The target is Psb28, a cyanobacterial photosystem II protein: MTARIQLAIGIDEEASDVKITRSKDGDTSVAVFFFESPNCMTGPNAATNEILGMYMIDEEGEIITRNVNAKFINGKSAGIEAIHKINGQYEWERFLRFMNRYAEANGMSLNKA

The starting binder is a nanobody: DVQLVESGGGLVQAGGSLRLSCAASGFTFDDEFMYWGRQAPGKGREWVSGIFWDASLAAYASSVKGRFTISRDNAKNTLYLQMNNLKPEDTALYYCVKDRAFIIFGKNGWSDNAYWGQGTQVTVSS

The two are predicted to dock like this:
Amino acid sequence: MTARIQLAIGIDEEASDVKITRSKDGDTSVAVFFFESPNCMTGPNAATNEILGMYMIDEEGEIITRNVNAKFINGKSAGIEAIHKINGQYEWERFLRFMNRYAEANGMSLNKA
Amino acid sequence: DVQLVESGGGLVQAGGSLRLSCAASGFTFDDEFMYWGRQAPGKGREWVSGIFWDASLAAYASSVKGRFTISRDNAKNTLYLQMNNLKPEDTALYYCVKDRAFIIFGKNGWSDNAYWGQGTQVTVSS
């Protein structure tokens, strides 16, 4: 099963970047995904697609965040930002498994060291 | 003061290997994401590889995947890059970088808070 991210149902997206920050005590992490020109906004039927969240989908199921915001520069759309908060070790390990699968699909490798 | 001191660069023939080191001081090394970046003549800075604070995960640019291995020794405050099967296009000034953030797939590659060393030159002859 190929790991994928969707903002609109059925439309796969490629994140432009993912920024992960770790709290100082290590209890929480925040992953911020940025989509500069998301497929759901630039393809056919762009006007009819509804963005309700970000769905991180792999063989284990879905990880969902509803914290999704349009970004604007000088009144023009600059992309979509999705924020996923990760609390505790269990959520962190699940997120890393997804990210590893997703990175592999996009030509990057996340390896255990 | 924060210091990142890279070493291990040099001249090598294509197909050869080099191991870069970065000695870190002036901060808590095992709190930081660490990276290698590089800059070829006349080009912008390129993200090469990054590694989590505890070495639990590493990431590589597609151009170096399978040839380079990033590692860290938190007891010695040292970051490493093992470079195998070197190619002329790997010729660049290689930088050690620290950051409180880990950026994957980024077009800019780095956060605003990244701190860069002075670099070590790697030259790969054909």

The site takes in two strands of Psb28, Ser16 to Arg22 and Ser109 to Lys112, and a helix carrying Trp92, Leu96, Tyr102 and Asn106. The nanobody's CDR3 loop makes backbone hydrogen bonds with the first strand, while CDR2 pairs with the second. Numbering runs sequentially along each chain, without an antibody scheme. Every structure and effect on binding here comes from computation, not experiment.

The first step, D30E + G106F, is predicted to boost binding. Binder position 30, in CDR1, has no lasting contact as either Asp or Glu. In CDR3, Gly106 only grazes the target, whereas Phe106 lies against target Ala15 through Val18, reaches Tyr102, Asn106 and Met108, and forms a backbone hydrogen bond with Ser16. It takes over target Val18 and Tyr102 from its neighbor Phe105. A ring filling the space between strand and helix is the likely benefit, though this step cannot separate the swaps. The pair becomes the current lead.

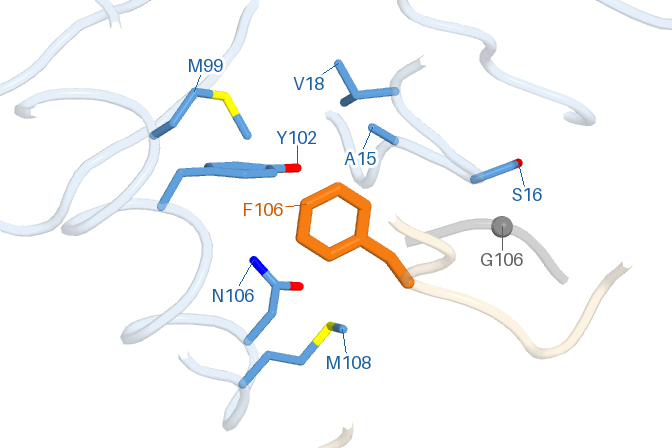
G106F, with the old side chain in gray, the new in orange, and target residues including Ser16, Val18, Tyr102 and Met108 in blue. Throughout, dashed lines are the polar contacts of just the one model drawn; a bond that most other predictions lack is treated as absent in the text.

F106S underperforms the current lead in silico. Serine hydrogen-bonds to target Asp17, but gives up the backbone bond to Ser16 and the reach to Tyr102, Asn106 and Met108. A polar contact seems a poor trade for that packing, so Phe106 stays.

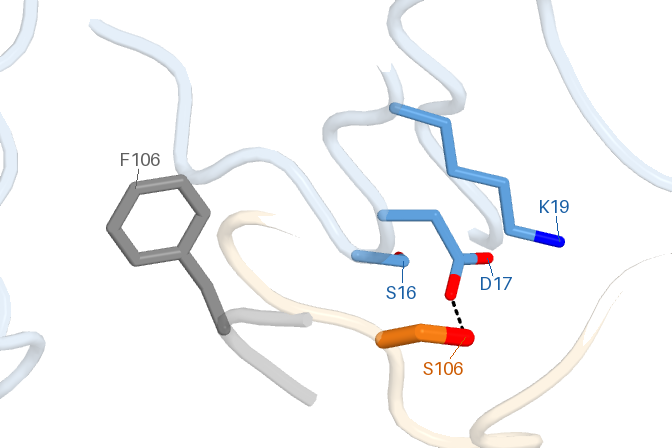
F106S beside target Ser16, Asp17 and Lys19, with the old binder overlaid on the new pose.

With S56V, in CDR2, the nanobody is predicted to bind more weakly. Both residues make the same backbone hydrogen bond with target Ala113, and valine adds no packing of its own. Elsewhere, binder Tyr60 gains contact with target Ser109 while binder Phe102 loses target Leu110. These shifts offer no clear explanation, and Ser56 is kept.

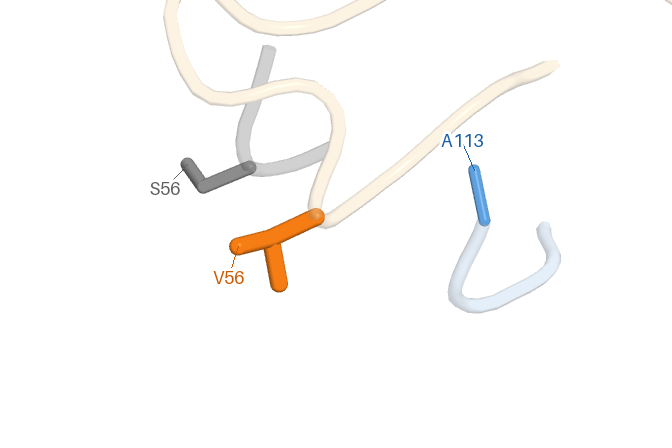
S56V next to target Ala113.

I104V + F106S is predicted to diminish binding sharply. Binder Val104 keeps the backbone bond to target Val18 and the contact with Leu110, but rests on Val18 and Ile20 in place of Met108. Ser106 again exchanges the ring's packing for a hydrogen bond to target Asp17. Since F106S alone costs less, shortening Ile104 appears to add to the damage, at least alongside serine. Both swaps are dropped.

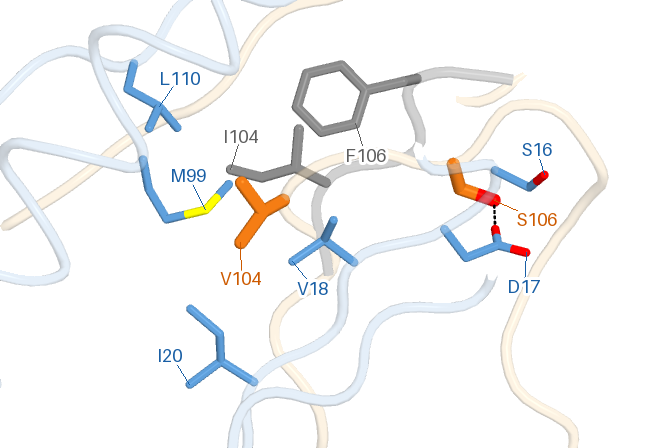
I104V + F106S with target Ser16, Asp17, Val18, Ile20, Met99 and Leu110.

The swap F105N underperforms in silico. In the current lead, Phe105 leans on target Asp17, while asparagine only brushes Ser16, Asp17 and Met108. Binder Phe106 also loses its contact with target Asp17, and binder Phe102 parts from target Leu110. The ring at 105 may help seat the surrounding loop, and it remains.

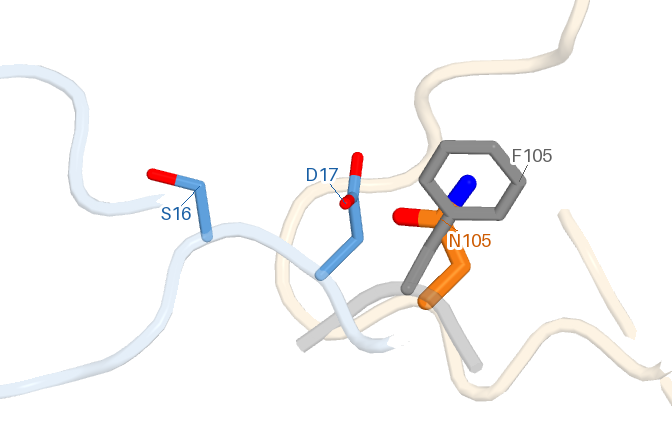
F105N near target Ser16 and Asp17.

F33Y, in CDR1, gives a design predicted to bind more tightly. Binder Phe33 hardly reaches target Ile20, but Tyr33 makes a hydrogen bond to the backbone of target Arg22. Tyrosine keeps the ring and adds a hydroxyl, which plausibly turns a nearly idle side chain into an anchor at the end of the strand. This design becomes the current lead.

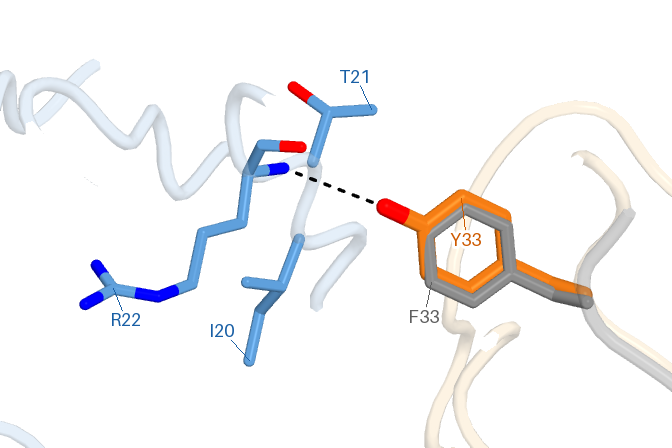
F33Y alongside target Ile20, Thr21 and Arg22.

F106V underperforms by a wide margin in silico. Valine merely skims target Ser16 and Asp17, without the backbone bond or the helix contacts of Phe106. Being hydrophobic is apparently not enough: a short side chain that branches close to the backbone probably cannot span the gap. The swap is discarded.

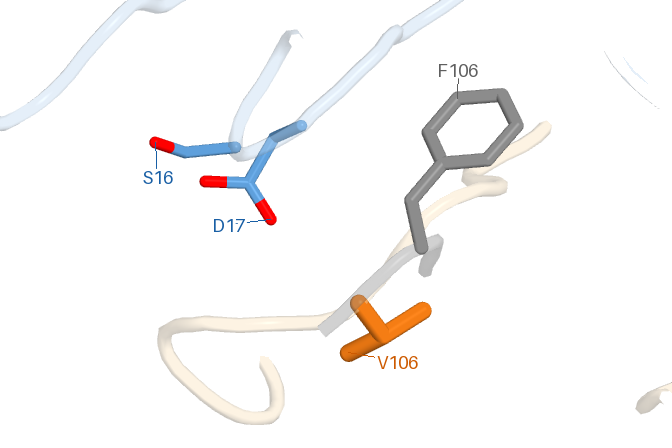
F106V by target Ser16 and Asp17, with the old binder overlaid on the new pose.

With F106D, the nanobody is predicted to bind far more weakly. The ring's packing disappears, and the new carboxylate sits close to target Asp17. Repulsion between the negative charges likely compounds the loss, and the current lead stands.

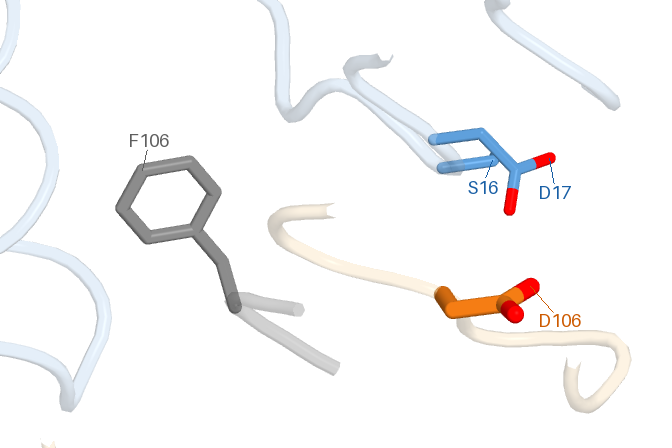
F106D and target Ser16 and Asp17, with the two binders superimposed.

F106Y is predicted to diminish binding. Although tyrosine differs only by a hydroxyl, it makes just glancing contact with target Ser16 and Met108 and loses the backbone bond. The space that accepts phenylalanine may have no room or partner for a polar tip, so the addition that helps at binder position 33 is not adopted here.

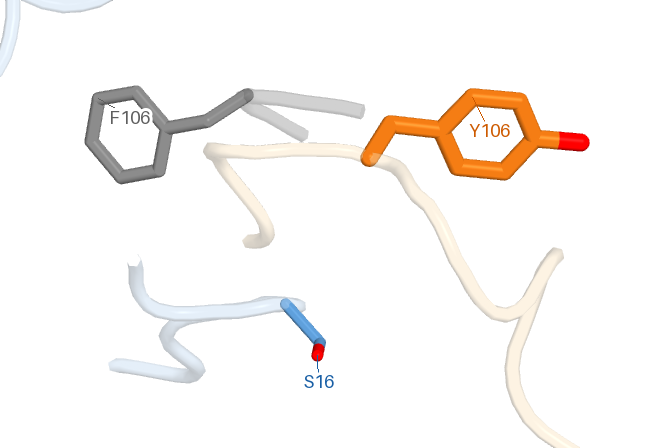
F106Y near target Ser16, with the old binder overlaid on the new pose.

I103L, also in CDR3, underperforms in silico. Either isomer lies against target Lys19, but with leucine the neighboring binder Ile104 stops packing against target Val18. Isoleucine's branching favors an extended backbone, which may keep this stretch aligned with the target strand. Ile103 is retained.

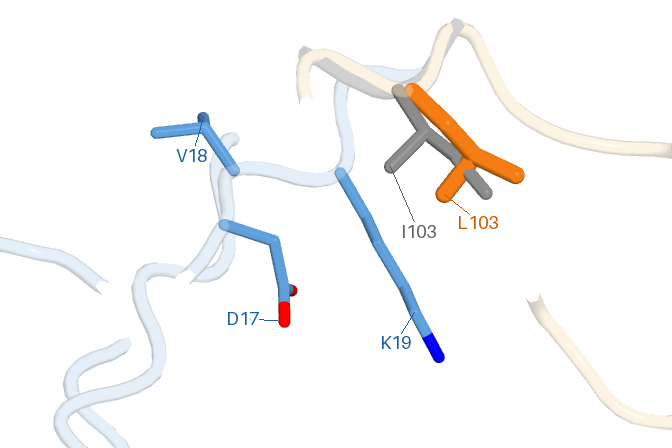
I103L across from target Asp17, Val18 and Lys19.

The step E32Y + F106G is predicted to diminish binding greatly. Binder position 32 has no settled contact before or after, while Gly106 is left grazing target Ser16 and Asp17. Binder Phe105 moves back onto target Val18, Tyr102 and Asn106, but binder Ile103, Ile104 and Lys107 all lose packing along the strand. Removing the ring is the likelier cause, although E32Y is not tested alone. Neither swap is carried forward.

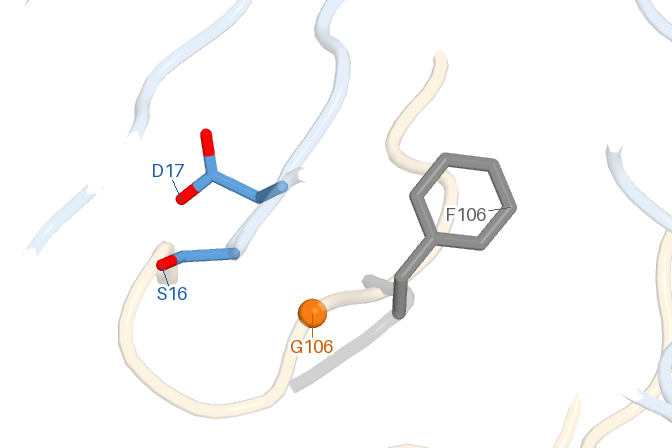
F106G beside target Ser16 and Asp17, with the two binders superimposed.

W110E outperforms the current lead by a large margin in silico. Neither tryptophan nor glutamate at this CDR3 position holds a steady contact with Psb28, and the only gain is that binder Tyr33 now rests on target Thr21. The contacts do not explain so large an effect. Replacing a bulky aromatic with a water-loving side chain might change how the loop sits, but that is conjecture. Glu110 joins the current lead.

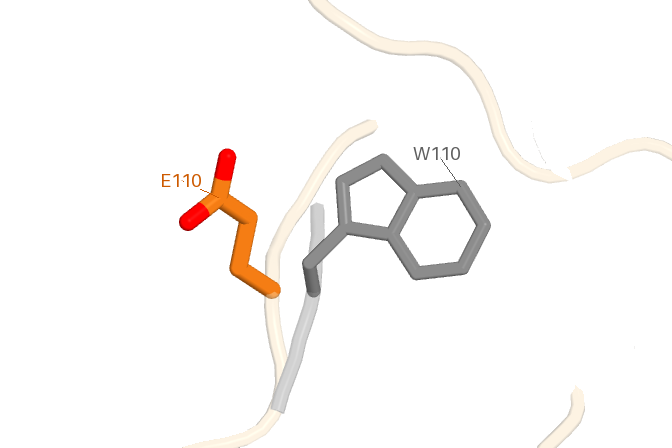
W110E, with no target residue near enough to be drawn.

The F106L variant is predicted to bind more weakly. Leucine preserves the backbone bond to target Ser16 and most of phenylalanine's contacts, including target Tyr102, Asn106 and Met108. It misses target Val18, however, and binder Ile104 loses its packing there too. Leucine seems to fill the space less completely than the flat ring, which stays.

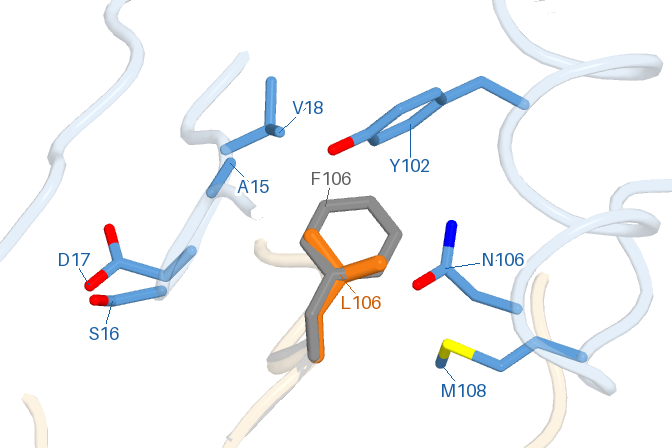
F106L among target Ala15 through Val18, Tyr102, Asn106 and Met108.

A58M, in CDR2, leaves predicted binding essentially unchanged. The backbone hydrogen bond to target Asn111 persists, and methionine adds side-chain contact with the same residue. That this brings no clear gain suggests the position works mainly through its backbone. The current lead keeps Ala58.

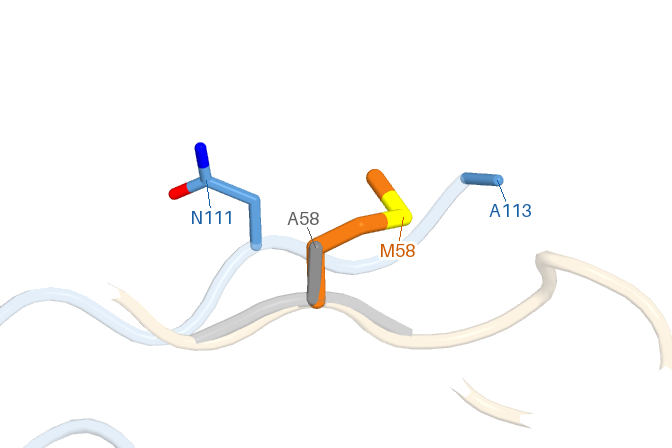
A58M next to target Asn111 and Ala113.

F52E + I104R heavily underperforms in silico. In the current lead, Phe52 sits against target Arg22 and Trp92, and Ile104 both packs and pairs its backbone with target Val18. After the swaps, the binder cannot be placed reliably, so there are no new contacts to interpret. Putting charges into largely nonpolar packing is a plausible cause, but neither swap can be singled out. Both are set aside.

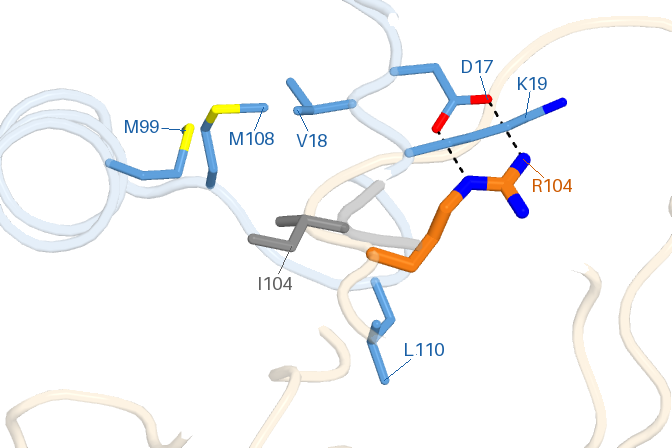
I104R with target Asp17, Val18, Lys19, Met99, Met108 and Leu110.

D31E + A59V is predicted to diminish binding. Binder Glu31 preserves the salt bridge that Asp31 makes with target Lys24, and Val59 presses on target Leu110, which alanine scarcely reaches. Despite some added packing nearby, the binder's framework loses ground: Trp47 leaves target Met108, and Lys65 loses its hydrogen bond and packing with target Gly107. Extra bulk at 59 may nudge the framework away, though the two swaps are not tested separately. Neither is kept.

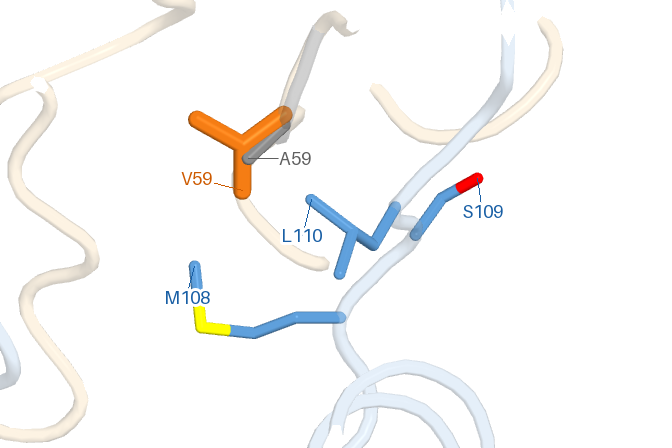
A59V beside target Met108, Ser109 and Leu110.

The best design overall carries D30E + F33Y + G106F + W110E and is predicted to bind far more tightly than the start, with a confidently modelled interface: DVQLVESGGGLVQAGGSLRLSCAASGFTFEDEYMYWGRQAPGKGREWVSGIFWDASLAAYASSVKGRFTISRDNAKNTLYLQMNNLKPEDTALYYCVKDRAFIIFFKNGESDNAYWGQGTQVTVSS

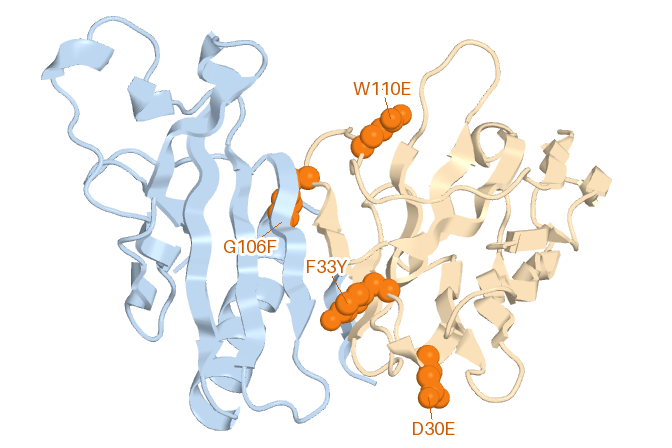
The whole final complex, with Psb28 in pale blue, the nanobody in pale orange and the side chains changed by D30E + F33Y + G106F + W110E as orange spheres.

The predictions favor a binder that pairs its backbone with both Psb28 strands. Binder residues 102, 104, 106 and 107 follow the target from Ile20 to Ser16, while 56, 58 and 60 follow it from Ala113 to Ser109. On that foundation, the clearest preference is for phenylalanine at binder position 106, large and nonpolar enough to bridge target Val18, Tyr102 and Met108. Around it, the models favor keeping binder Ile103, Ile104 and Phe105. Toward the other end of the first strand, binder Tyr33 supplies a hydrogen bond to target Arg22, an acid at binder 31 meets target Lys24, and binder Phe52 covers target Trp92. Glutamate is strongly preferred to tryptophan at binder 110, for reasons the contacts leave open.

The predictions argue against smaller or more polar residues at binder 106, particularly an acid beside target Asp17, and against charging binder 52 and 104 together. Extra hydrophobic bulk along CDR2 brings no computed gain in the swaps tried, so small residues suffice at 56, 58 and 59.